Interviewer: A lone leucine sits beside a run of acidic side chains at this site on N-acetyl-gamma-glutamyl-phosphate reductase, from unclassified Gammaproteobacteria.

The target sequence is: MNKKYHIALIGGRGFVGQEVVKLIDNHPYFQLSQIFSTTNAGQKIKNYKKNKNLEFTELDSNMENINSNIDIVILALPNGQSKKIVSYLDRNFRDQIIIDISSDHRFDDDWTYRLPEITNVDKLPKKISNPGCYATAMQLMLAPIKQNIINQVSIMGVSGYSGAGSSPNDKNDIERLKGNILAYSLSNHLHELEVRKHCYEYLNFTPHVANFFRGILTTAHIQLNESITQNSLLDLFEEFYENKPLIQTNRSIPMITDAVNKHIACIGGFSLDESKTQLRLCCSIDNLLKGAATQVIQNLNYACQFNETLGIEYE

The starting minibinder, of 68 residues, is: DRRLRRALRRSSRRLRRIYARADDDDRELYARKAARHREAMAGIDPDDRRARAKQNLYFLRRAIRLFE

How do they meet?

Designer: That leucine is the target's Leu234, on a helix with Asp235, Glu238 and Glu239, followed by a loop bearing Glu242. The binder faces them with its second and third helices. All structures and changes in binding here are predictions, and none is a measurement.

Interviewer: What does A35G do in the first round?

Designer: It is predicted to be neutral, so the starting design remains the baseline, the best design so far. Neither alanine nor glycine at this position in the binder's second helix keeps a contact with the target.

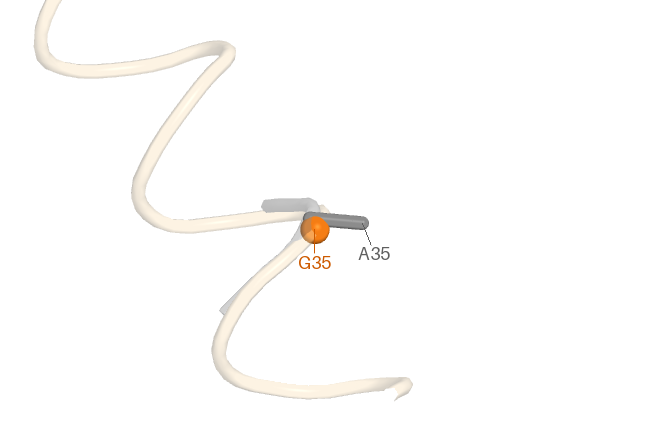
A35G has no target residue near enough to draw; close-ups show the old side chain in gray, the new in orange and target residues in blue. The close-ups each come from a single predicted structure, whose polar contacts are dashed; a bond that most other predictions lack is treated as absent in the text.

Interviewer: And A40T, further along that helix?

Designer: It ranks higher and joins the baseline. Ala40 has no lasting contact, whereas Thr40 grazes the target's Glu242. The binder's Arg36 also comes to rest against Glu242, while its Arg61 loses a salt bridge to the target's Glu315. A better fit around Glu242 may contribute, but the contacts give no firm explanation.

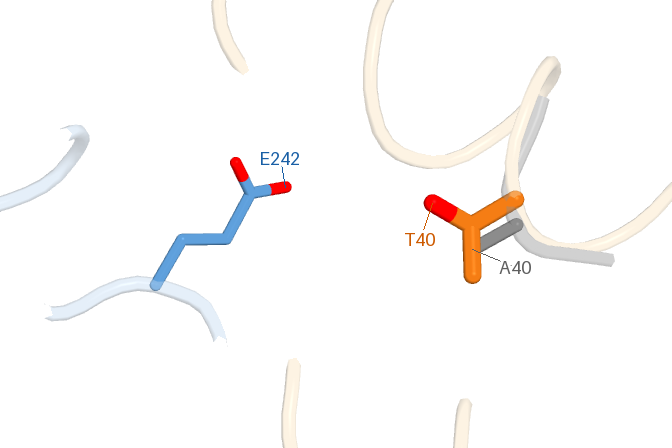
A40T is shown beside the target's Glu242.

Interviewer: What about Y58H, in the third helix?

Designer: Predicted binding is reduced, so tyrosine stays. Tyr58 hydrogen-bonds to the backbone of the target's Glu242 and lies against that residue and Pro245. Histidine keeps none of this, probably because its shorter side chain cannot reach the loop as the tyrosine ring and hydroxyl do.

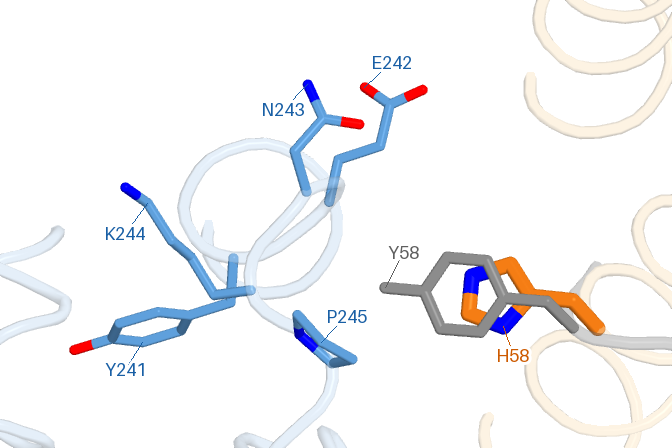
Y58H is shown with the target's Tyr241 through Pro245.

Interviewer: How does L66T fare, in the same helix?

Designer: It ranks far worse and is dropped. Leu66 nestles against the target's Leu234 and Glu238 and makes a backbone hydrogen bond to Arg251. Threonine retains only the Leu234 contact. Elsewhere, the binder's Lys33 lets go of the target's Asp235, while several binder arginines gain polar contacts. A small, polar side chain seems a poor substitute for leucine on this hydrophobic spot.

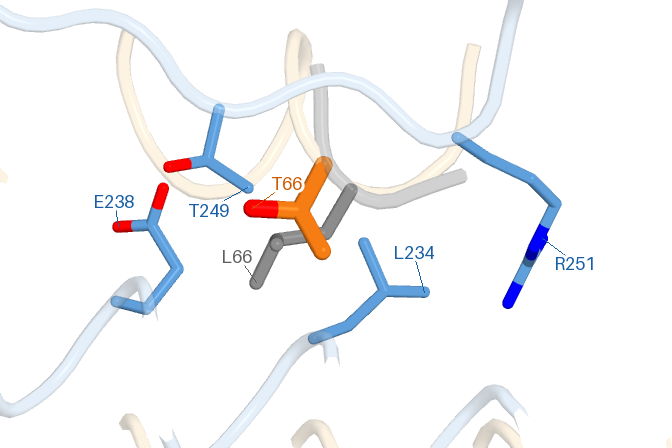
L66T appears with the target's Leu234, Glu238, Thr249 and Arg251.

Interviewer: What happens with R36V and R65M together?

Designer: The pair is inferior by the score, and neither is kept. In the second helix, Val36 only brushes the target's Glu242, where arginine offers packing and a salt bridge. In the third, Met65 preserves the packing against the target's Gln248 and Asn250 and the backbone bond to Arg251. Losing Arg36 looks the likelier cause, though this round cannot separate the mutations.

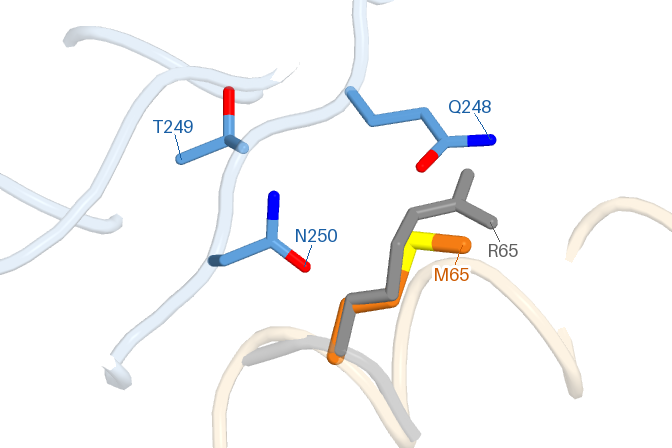
R65M is shown with the target's Gln248, Thr249 and Asn250.

Interviewer: And R65K with F67W, both in the third helix?

Designer: Predicted binding is essentially unchanged, and the baseline stands. Lys65 keeps the backbone bond to the target's Arg251 but loses the packing against Gln248 and Asn250. Trp67, like phenylalanine, only skims Arg251. The binder's second helix both gains and loses contacts, so some effects may cancel.

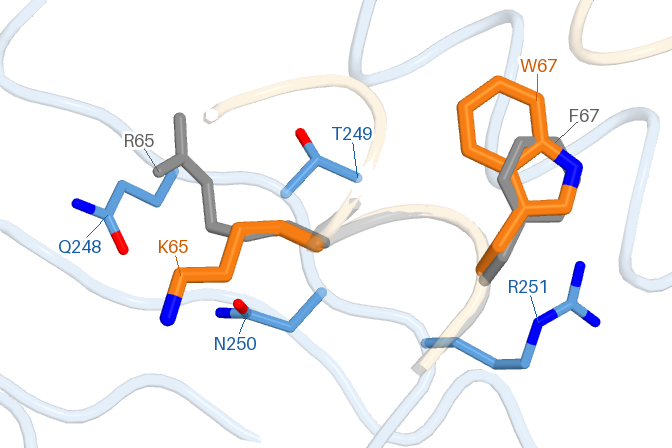
R65K and F67W appear beside the target's Gln248 through Arg251.

Interviewer: What does L29V do, in the second helix?

Designer: It is predicted to be strongly deleterious and is discarded. Leu29 lies against the target's Asn231 and Asp235. With valine, the binder has no reliable predicted placement, so there are no new contacts to read. Valine's shorter reach and weaker preference for helices are possible reasons.

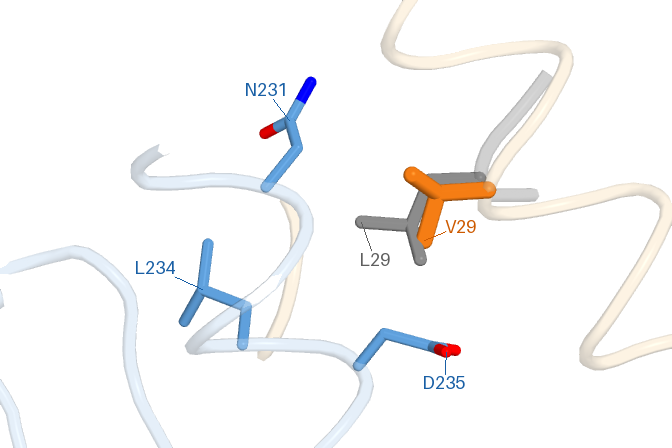
L29V is shown with the target's Asn231, Leu234 and Asp235.

Interviewer: And L29W at the same position?

Designer: That ranks far lower than the baseline too, so leucine stays. Tryptophan touches the target's Leu234 and Asp235 and hydrogen-bonds to the latter, but leaves Asn231. The binder's Asp25 also loses its backbone bond to Asn231, and its Lys33 loses some contact with Asp235. With both a smaller and a larger residue faring badly, the position appears to need leucine's size and shape.

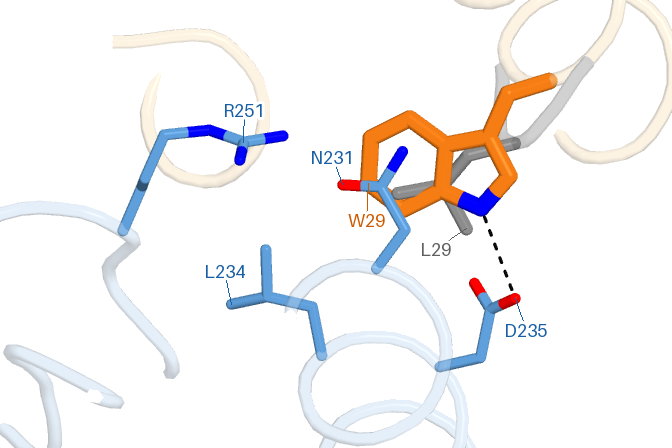
L29W appears with the target's Asn231, Leu234, Asp235 and Arg251.

Interviewer: What about R62M with L66E, in the third helix?

Designer: Predicted binding is greatly reduced, and both are dropped. In the baseline, Arg62 forms a salt bridge with the target's Glu238, while Leu66 covers Leu234 and Glu238. The variant cannot be placed with confidence. Removing a positive charge and putting a negative one on a hydrophobic spot beside acids could both hurt, but their shares are unknown.

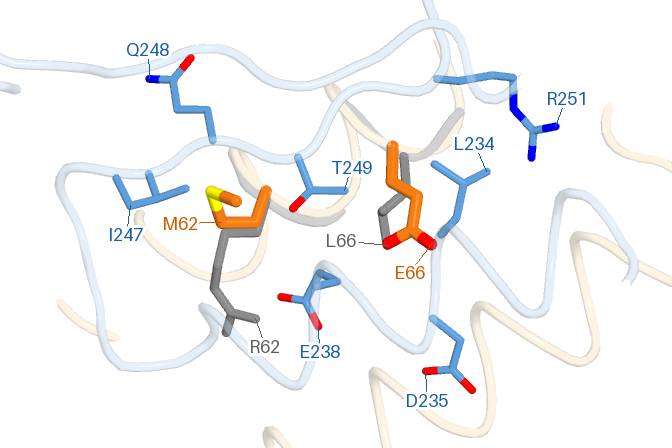
R62M and L66E are laid onto the earlier design's pose, near target residues including Leu234, Asp235, Glu238 and Arg251.

Interviewer: How does E68Q fare, at the binder's tail?

Designer: It ranks about level and is not adopted. Glu68 makes only glancing contact with the target's Arg251 and Ser252. Gln68 forms a backbone-to-backbone hydrogen bond with Ser252, which brings no evident advantage.

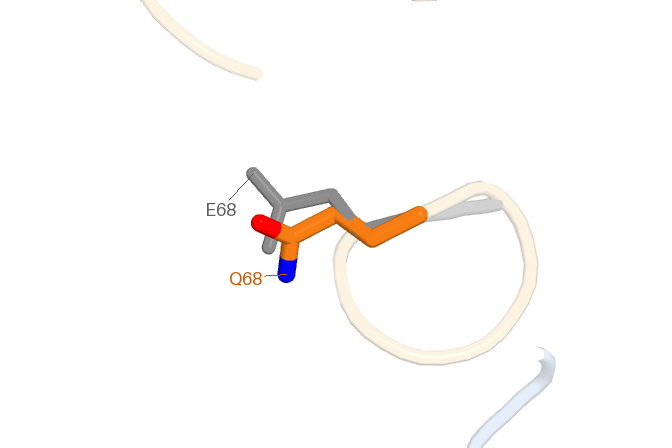
E68Q is shown with no target residue close enough to draw.

Interviewer: And R36E, in the second helix?

Designer: It is far inferior by the score, so arginine remains. The salt bridge and packing with the target's Glu242 disappear, and the new carboxylate sits near Asp235, Glu239 and Glu242. Repulsion is the likely reason, which fits the milder decline when uncharged valine takes this position alongside R65M.

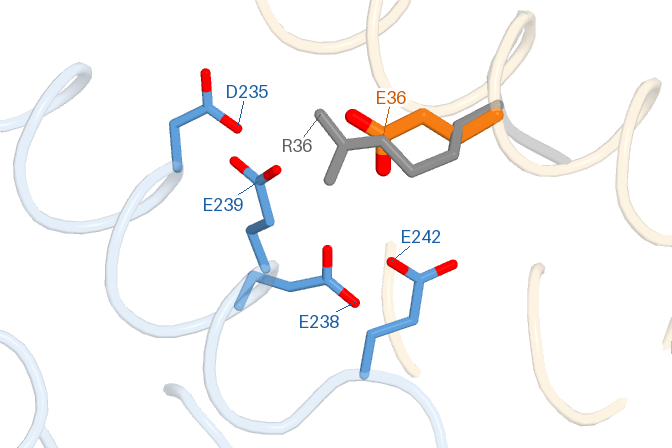
R36E appears with the target's Asp235, Glu238, Glu239 and Glu242.

Interviewer: What does K33M do, one helical turn away?

Designer: Predicted binding is improved, and it joins A40T in the baseline. Lys33 packs and forms salt bridges with the target's Asp235 and Glu238, and bonds to the Asp235 backbone. Methionine keeps only the packing against Glu238. However, the binder's Leu29 now reaches Leu234, its Arg32 leans on Asp235 and its Arg36 forms a salt bridge with Asp235, although its Arg65 loses the backbone bond to the target's Arg251. Methionine may cost less to shield from water than lysine, while a nearby arginine takes over the charge pairing.

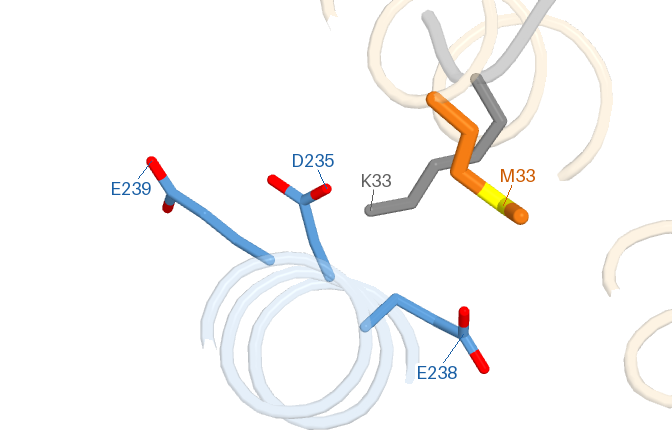
K33M is shown with the target's Asp235, Glu238 and Glu239.

Interviewer: What about L15M, in the first helix, together with E68Q?

Designer: The pair ranks better, and both are carried forward. Neither position holds a contact with the target before or after, and the binder's Leu66 loses its backbone bond to the target's Arg251, so the contacts do not explain the gain. E68Q alone is neutral on the earlier baseline, which hints at Met15, but L15M is never tried alone.

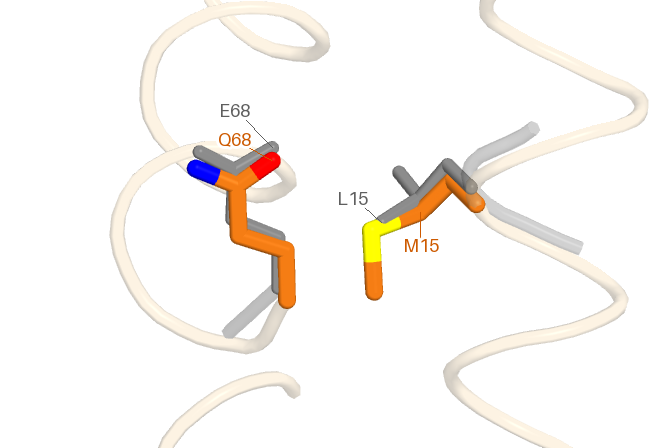
L15M and E68Q are shown with no target residue in drawing range.

Interviewer: And R3A, near the start of the first helix?

Designer: It is predicted to be neutral and is left out. Neither residue engages the target, so this positive charge seems to matter little.

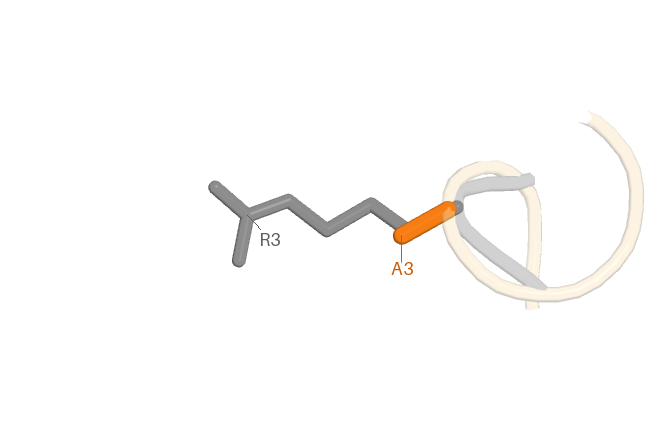
R3A is shown with no target residue near enough to include.

Interviewer: How do S12A and A35G fare together?

Designer: They rank about the same as the baseline, which stays. These positions, in the first and second helices, lack stable target contacts both before and after.

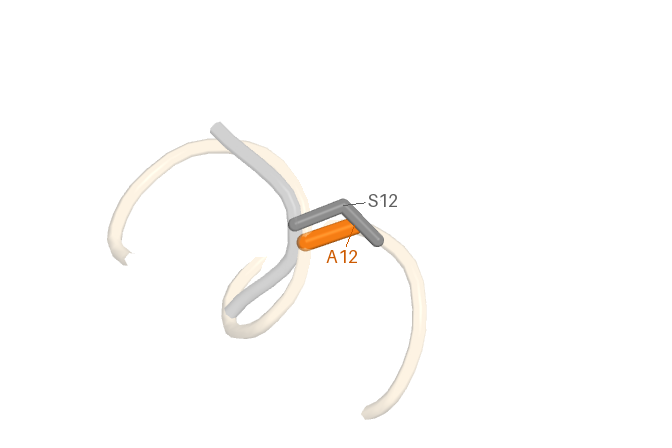
S12A appears without target residues, as none is close enough.

Interviewer: What does E39A do, in the second helix?

Designer: It leaves predicted binding about unchanged and is not kept. Neither Glu39 nor alanine has a persistent partner on the target, which may be why removing this negative charge brings no gain despite the acidic site.

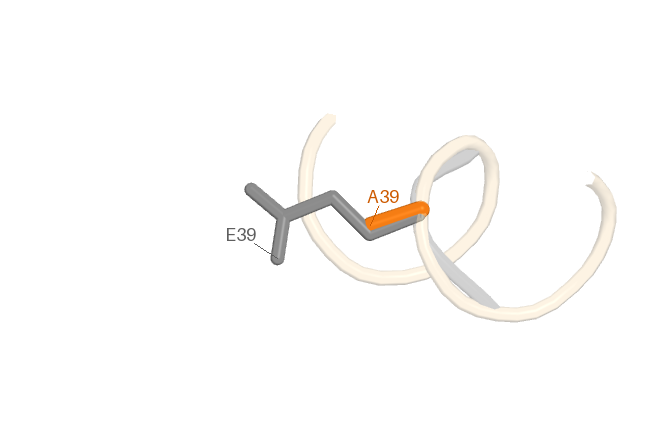
E39A is shown with no target residue close enough to appear.

Interviewer: Which design is best overall?

Designer: The one carrying L15M, K33M, A40T and E68Q. It ranks far higher than the start, and its interface is predicted with confidence.

Its sequence is: DRRLRRALRRSSRRMRRIYARADDDDRELYARMAARHRETMAGIDPDDRRARAKQNLYFLRRAIRLFQ

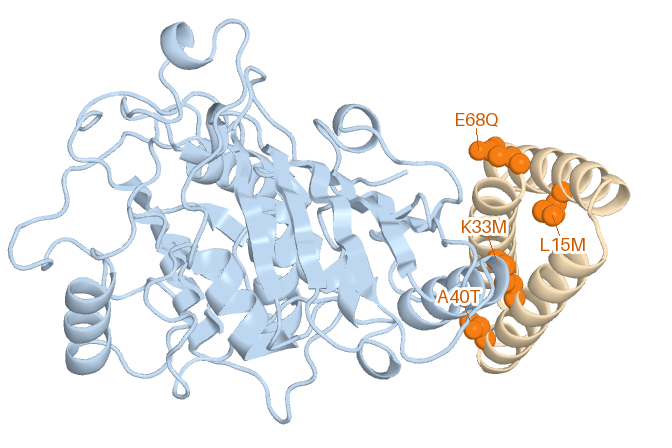
The whole final complex has the target in pale blue, the binder in pale orange and side chains that differ from the start as orange spheres.

Interviewer: What does this target want from a binder?

Designer: The predictions favor leucines at binder positions 29 and 66 around the target's Leu234, methionine over lysine at 33 against Glu238, and tyrosine at 58 to reach the loop at Glu242 and Pro245. They also favor arginine at 36, facing the acids. The binder's Asp26, Arg32, Arg61 and Arg62 add modelled salt bridges, and its Arg65 lies along the target's strand, though none of these is changed alone.

The predictions argue against negative charge at binder position 36, valine or tryptophan at 29, histidine at 58 and a small polar residue at 66. Overall, they favor a closely fitted hydrophobic center with arginines around it to meet the target's acids.